Nanobody variants against bis(5'-nucleosyl)-tetraphosphatase

The target was bis(5'-nucleosyl)-tetraphosphatase (symmetrical) from Eubacteriales, or possibly one domain of it.

Target sequence: MYSIDDKKKYLKEILSQKRYQHSLNVAAECRKLAVKYGEDPDKAYYAGLLHDICKEMPAEEQKALVLESGFSVFKEELETRSLLHGIAGAYFVKTKYGVGDIDILNAIRFHTVGRAGMSLLEEIVYLGDLVSAERDYKDVEKMRRLVYTDLDMAMLYALTFSIKAVLKKNGLIPPCTIDGYNFYTALLKQEEKPDRSKKKDTD

Starting nanobody, numbered sequentially rather than by an antibody scheme: QLQLVESGGGLVQAGGSMRLSCAASGSVKYFAMGWHRQAPGKQRELVAAIFRRIISYDDSVKGRFTISRDNTKNTVYLQMNSLKVEDTAVYYCARGTNGFGSPFGYWGQGTQVTVSS

Here is the predicted structure of the unmutated complex.
Amino acid sequence: MYSIDDKKKYLKEILSQKRYQHSLNVAAECRKLAVKYGEDPDKAYYAGLLHDICKEMPAEEQKALVLESGFSVFKEELETRSLLHGIAGAYFVKTKYGVGDIDILNAIRFHTVGRAGMSLLEEIVYLGDLVSAERDYKDVEKMRRLVYTDLDMAMLYALTFSIKAVLKKNGLIPPCTIDGYNFYTALLKQEEKPDRSKKKDTD
Amino acid sequence: QLQLVESGGGLVQAGGSMRLSCAASGSVKYFAMGWHRQAPGKQRELVAAIFRRIISYDDSVKGRFTISRDNTKNTVYLQMNSLKVEDTAVYYCARGTNGFGSPFGYWGQGTQVTVSS
Repeated sequence: MYSIDDKKKYLKEILSQKRYQHSLNVAAECRKLAVKYGEDPDKAYYAGLLHDICKEMPAEEQKALVLESGFSVFKEELETRSLLHGIAGAYFVKTKYGVGDIDILNAIRFHTVGRAGMSLLEEIVYLGDLVSAERDYKDVEKMRRLVYTDLDMAMLYALTFSIKAVLKKNGLIPPCTIDGYNFYTALLKQEEKPDRSKKKDTD
Repeated sequence: QLQLVESGGGLVQAGGSMRLSCAASGSVKYFAMGWHRQAPGKQRELVAAIFRRIISYDDSVKGRFTISRDNTKNTVYLQMNSLKVEDTAVYYCARGTNGFGSPFGYWGQGTQVTVSS
């Protein structure tokens, strides 16, 4: 189904030891989350393993892949160095490994920025990257507990934190990140007030 | 393997109401769920779909049908009101294989709804 050994060999050759271990840890975390939430564990492992495949590629090479891909991208992404590798990585996985599963490609593509209406796999990869075993930032254990409680709540918390961090640096915020924040905010307000939801949203 | 089991179909007079249920053997919360129908001699058509907070209906059923779900019971519902003879069909529950907008890949066996005049 998913060939793993050749991907691990390639990642070990092209990534630093630290980034390689991170990729293994994210793959394992994604598998655990997939089991808990009802995604295909092998699919989640595969997407998590490959999410950073282009991370340590030179910036000009990442940008060339992004432009060659023909993907719809935001100017704010193109102007933000740390956001190129997700886009480049999705294209690289598509072309090098012949991956046609749009769910896997989107999980890699949007793992740094999020979006409205993320699939379960997209949420798993985004959040698995934040709570992988080697992560040791302040409050990581609180984030791990939230991720294993409710993925949608965890996504809102993560997007909120990301937006605040970008604002503190006076950075650019891609529109898809804002759309994601609004999507999860609206979703959780609906779930908090079930009696008001008796009137269906027909339009 | 994910299993979807429809129930609640049967015979009902025009103007009446009926509620269909779809029990899933796995999670429905994080997946697109839909109701399709196939009338005699016609192609199967999407009637209603739900993904998180996004709900859509075919124009022929807007205002009469309501899709909903109970994530704790892994069950999806279709409340059908003001039924018309034209609503006579086999109704199928389906779950998506990927994120929003992807095709439905898991199907129930269907339940017959017959609306008599």

Every structure and binding outcome described here was predicted by computation, and none was measured.

1. The edit R53->M replaced a CDR2 arginine that lay against target L187 in the starting design, which served as the initial reference. For this variant, predicted affinity stayed about level, and the reference was kept. The methionine touched target F183, A186, L187 and Q190, but the nanobody shifted and its I54 came away from F183. Broader contact at one position may have been offset by the loss next door.

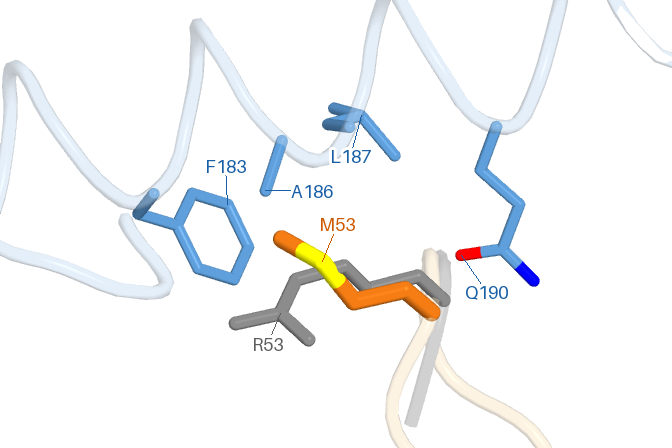
R53->M beside target F183, A186, L187 and Q190, with the old side chain in gray, the new one in orange and target residues in blue. Only one of the repeated predictions is pictured each time, with dashes for its possible hydrogen bonds; some don't hold up in repeat predictions, and the text doesn't count them.

2. In CDR1, Y30->R exchanged a tyrosine that rested on target Y37, L120 and L151. The mutant was predicted to bind far less avidly than the reference. It could not be placed reliably on the target, so its contacts were unknown. A charged, flexible side chain was probably a poor substitute for a ring on this largely hydrophobic patch.

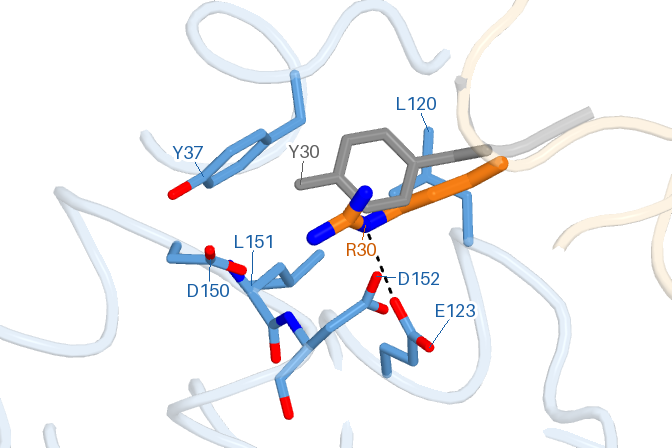
Y30->R with target Y37, L120, E123, D150, L151 and D152.

3. Y57->D changed a CDR2 tyrosine that had no consistent contact with the target. If tested, this candidate was expected to come out roughly level with the reference, and it was not carried forward. The aspartate found no lasting partner either, which suggested that the position lay outside the working interface.

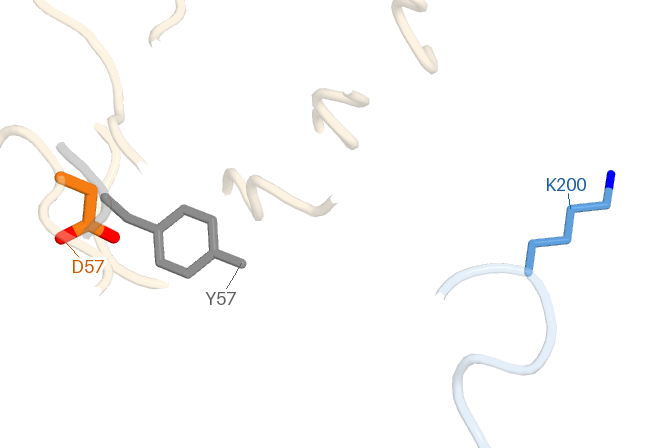
Y57->D with target K200.

4. Y30->V put a small, branched side chain in place of the ring that met target Y37, L120 and L151. Computed affinity fell steeply relative to the reference. No dependable model of the complex emerged. Hydrophobic character alone seemed insufficient here, perhaps because valine lacked the reach and flat surface of tyrosine.

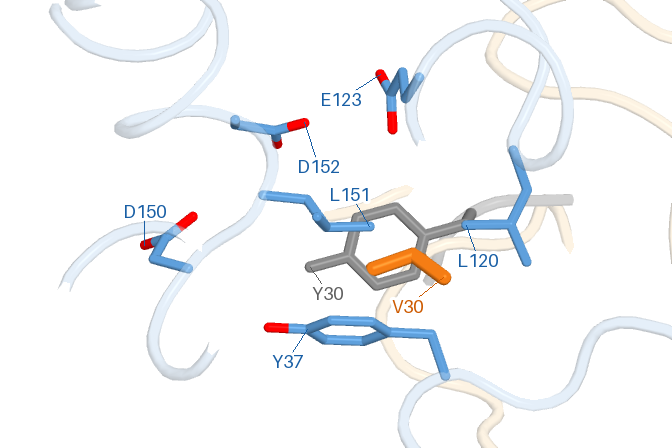
Y30->V among target Y37, L120, E123, D150, L151 and D152.

5. In CDR3, G99->K added a long, positive side chain where glycine had only grazed target S119. The mutant was expected to bind less avidly than the reference. Its position on the target was uncertain, and the faint original contact did not explain the loss. Lysine may have crowded the site, or the loop may have needed the backbone freedom of glycine.

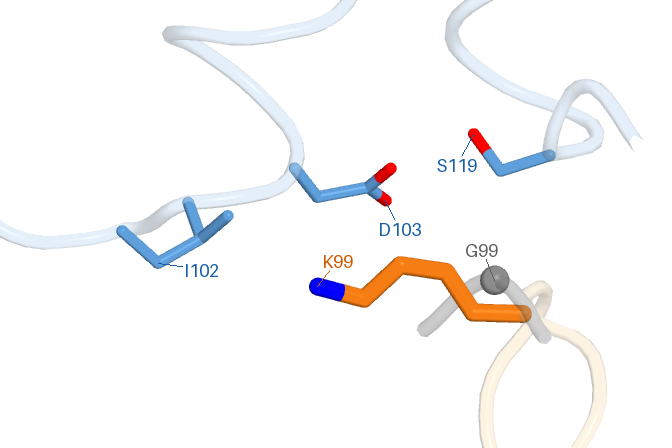
G99->K with target I102, D103 and S119.

6. R53->F substituted an aromatic ring for the arginine that leaned on target L187. In a test, this candidate was expected to finish ahead of the reference, and it became the new reference. F53 covered target F183, L187 and Q190. Elsewhere in the nanobody, I54 lost its contact with target F183, and N98 gained a hydrogen bond to target D103. Since methionine had reached the same helix without a gain, the broad, rigid ring probably fitted this surface better than a flexible chain did.

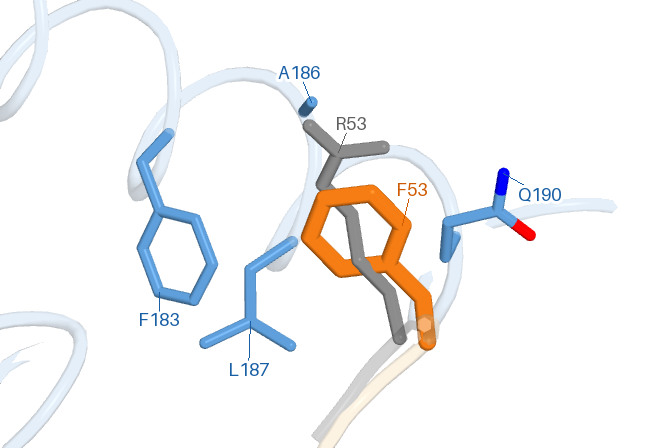
R53->F beside target F183, A186, L187 and Q190.

7. K29->S shortened a CDR1 lysine that had formed a salt bridge with target D150 in the starting design but had no stable partner in the current reference. For this variant, predicted affinity dropped. The complex was too uncertain to read, so contacts offered no direct explanation. One possibility was the loss of a longer-range attraction between the lysine and the target's acidic D150 and D152.

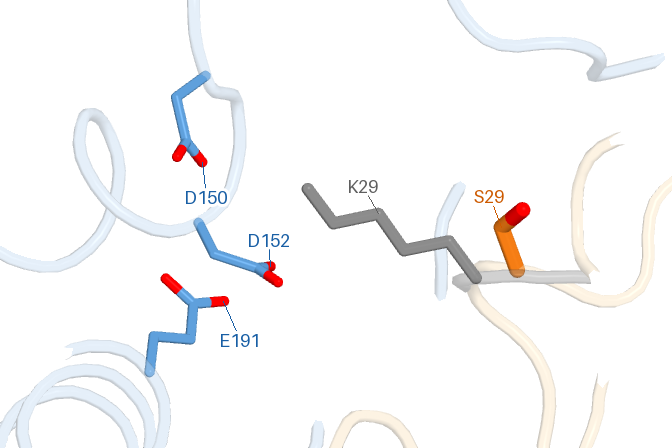
K29->S with target D150, D152 and E191.

8. R52->Y replaced the CDR2 arginine that formed salt bridges with target E123 and D152 while lying along F183 and L187. The mutant was predicted to bind much less avidly than the reference. No trustworthy binding arrangement was found. Tyrosine could in principle have supplied packing, but it had no positive charge to pair with the carboxylates, and that was the likely cost.

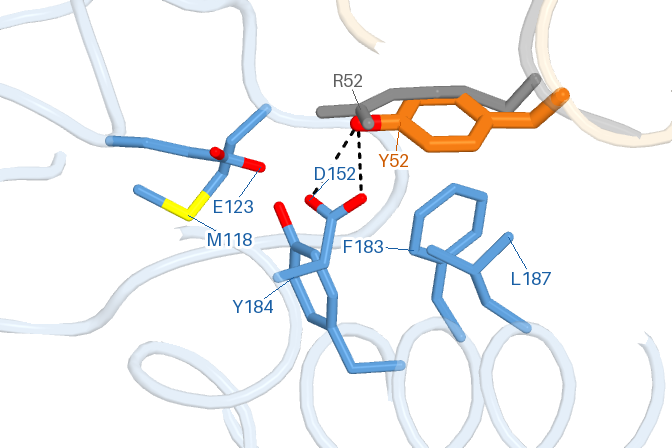
R52->Y among target M118, E123, D152, F183, Y184 and L187.

9. Y30->V was made again, now alongside F53, with the reference tyrosine still seated on target Y37, L120 and L151. If tested, the candidate was expected to land far behind the reference. Once more the nanobody could not be positioned with confidence. The phenylalanine in CDR2 apparently did not relieve the need for a large ring in CDR1.

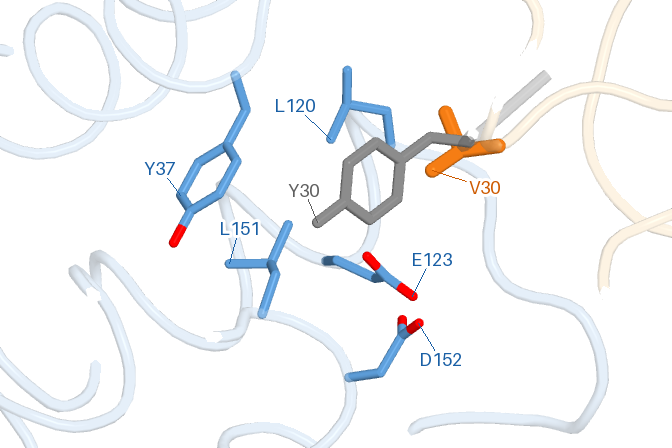
Y30->V with target Y37, L120, E123, L151 and D152.

10. T97->S removed a methyl group from a CDR3 threonine that brushed target D103. Modelled affinity stayed about level with the reference, and threonine was retained. The nanobody moved on the target, and the serine made only glancing contact with target K43, D103 and S119. Neither side chain seemed to contribute much.

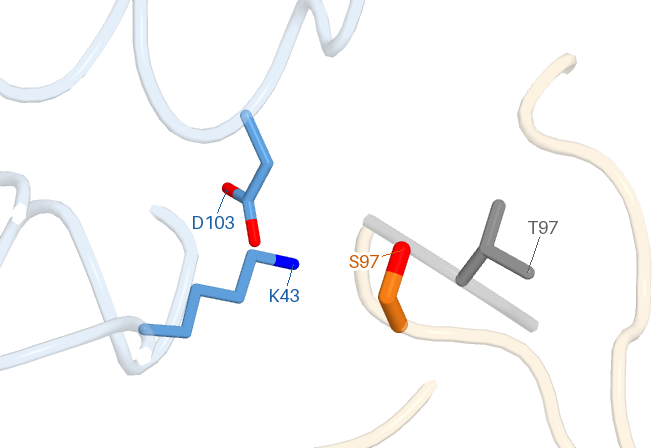
T97->S with target K43 and D103.

11. F53->E put a negative charge in place of the ring that covered target F183, L187 and Q190. The mutant was predicted to bind far less avidly than the reference. Its bound position remained unresolved. A carboxylate was probably costly to strip of water on this mostly nonpolar surface, and it may also have been repelled by the target's nearby E123 and D152. The earlier arginine, though charged too, was positive and had a longer hydrocarbon stem to lay on target L187.

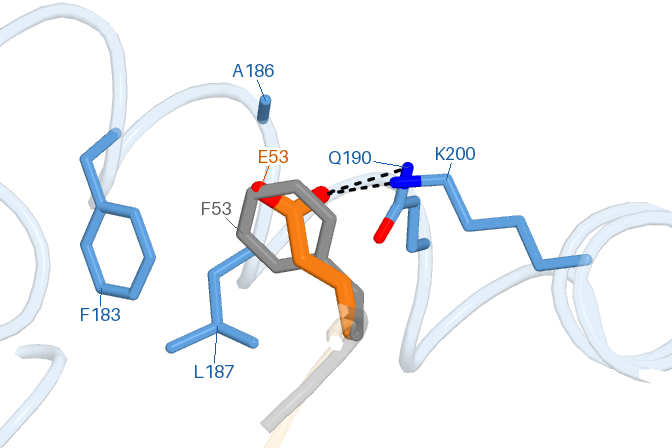
F53->E with target F183, A186, L187, Q190 and K200.

12. N98->S shortened the CDR3 asparagine that hydrogen-bonded to target D103. Put to a test, this candidate was expected to come out far ahead of the reference, and it took over that role, carrying F53 and S98. The serine nestled against target I102 and D103 and formed hydrogen bonds with D103, N106 and E122. Nanobody F100 also settled onto target G117. The compact hydroxyl side chain probably fitted this polar site better than the amide, letting the loop sit closer.

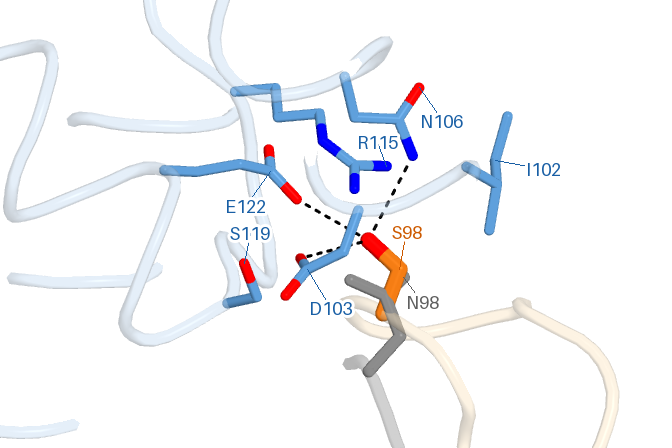
N98->S among target I102, D103, N106, R115, S119 and E122.

13. F53->I swapped the ring, which by now spanned target F183, A186, L187 and Q190, for a branched aliphatic side chain. Predicted affinity fell relative to the reference. Isoleucine touched the same residues, but in CDR3, S98 lost its hydrogen bond to target E122 and F100 left target G117. The shape of residue 53 may therefore have influenced how the rest of the nanobody was seated.

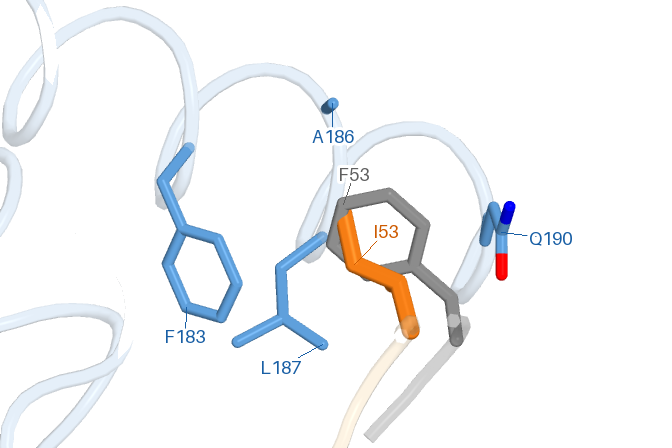
F53->I beside target F183, A186, L187 and Q190.

14. F31->Y added a hydroxyl to a CDR1 ring that rested on target L120. The mutant was predicted to bind far more avidly than the reference and replaced it. Y31 kept the L120 contact, extended its packing to target D103 and S119, and hydrogen-bonded to target E39 and D103. In the same loop, K29 gained a salt bridge with target D152, and Y30 gained contact with target S119 and E123. The hydroxyl probably anchored the loop to the acidic rim of the site without sacrificing the packing of the ring.

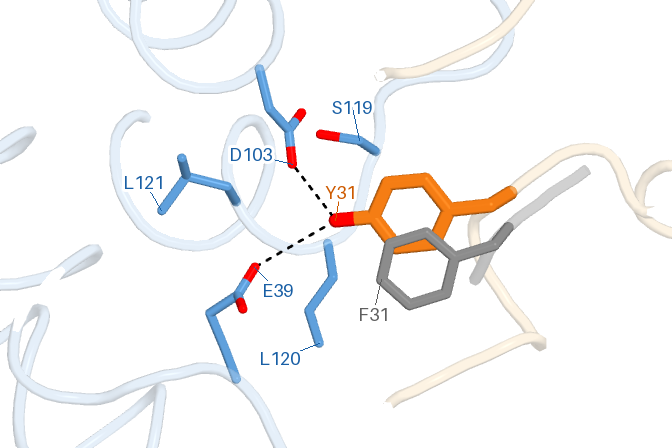
F31->Y among target E39, D103, S119, L120 and L121.

15. S98->N restored asparagine, now alongside Y31, where serine had touched target I102 and D103 and hydrogen-bonded to D103, N106 and E122. If tested, the candidate was expected to trail the reference by a wide margin. Asparagine still lay against target I102 and D103 but made none of those hydrogen bonds, and nanobody Y31 no longer packed against D103. The reversal supported the importance of the serine and suggested that positions 31 and 98 were linked through their shared partner.

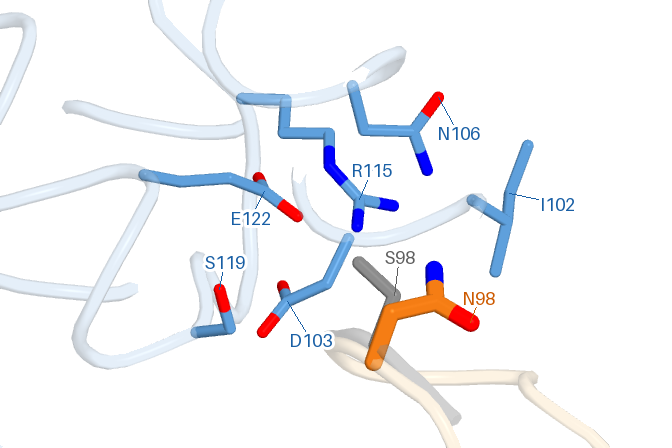
S98->N among target I102, D103, N106, R115, S119 and E122.

The best design overall was candidate 14, which carried F31->Y/R53->F/N98->S. It was predicted to bind far better than the starting nanobody, and its interface was modelled with confidence.

Final sequence: QLQLVESGGGLVQAGGSMRLSCAASGSVKYYAMGWHRQAPGKQRELVAAIFRFIISYDDSVKGRFTISRDNTKNTVYLQMNSLKVEDTAVYYCARGTSGFGSPFGYWGQGTQVTVSS

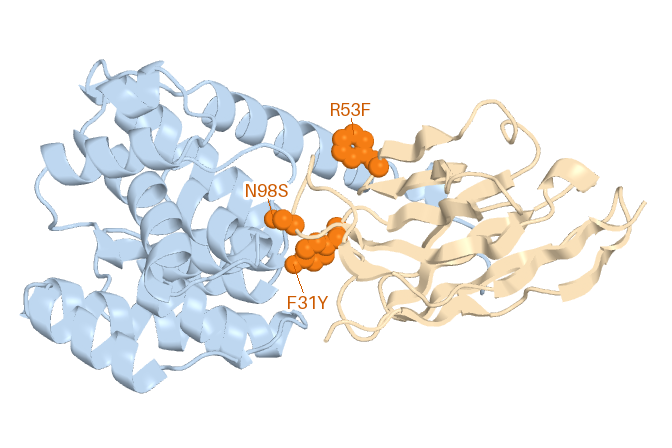
The whole final complex, with the target in pale blue, the nanobody in pale orange and the side chains that differ from the start as orange spheres.

The predictions favored an interface shared across all three CDRs. In CDR1, they favored tyrosine at 30, lying on target S119, L120 and E123, and tyrosine at 31, combining packing on target L120 with hydrogen bonds to E39 and D103. Lysine did better than serine at 29, near target D152. In CDR2, they favored arginine at 52 to pair with target E123 and D152, and phenylalanine at 53 to cover the target helix from F183 to Q190. In CDR3, they favored a small hydroxyl side chain at 98, facing target D103, N106 and E122, followed by glycine at 99. Nanobody F51 lay on target G117 and F183, and F100 made backbone hydrogen bonds to target R115 and G117, but neither position was varied.

The predictions argued most strongly against arginine or valine at 30, tyrosine at 52, glutamate at 53, asparagine at 98 and a ring without the hydroxyl at 31. Serine at 29, isoleucine at 53 and lysine at 99 were also disfavored, while the edits tried at 57 and 97 made little difference. Overall, they favored aromatic rings on the target's hydrophobic patches, with positive charges or well-placed hydroxyls facing the acidic residues around them.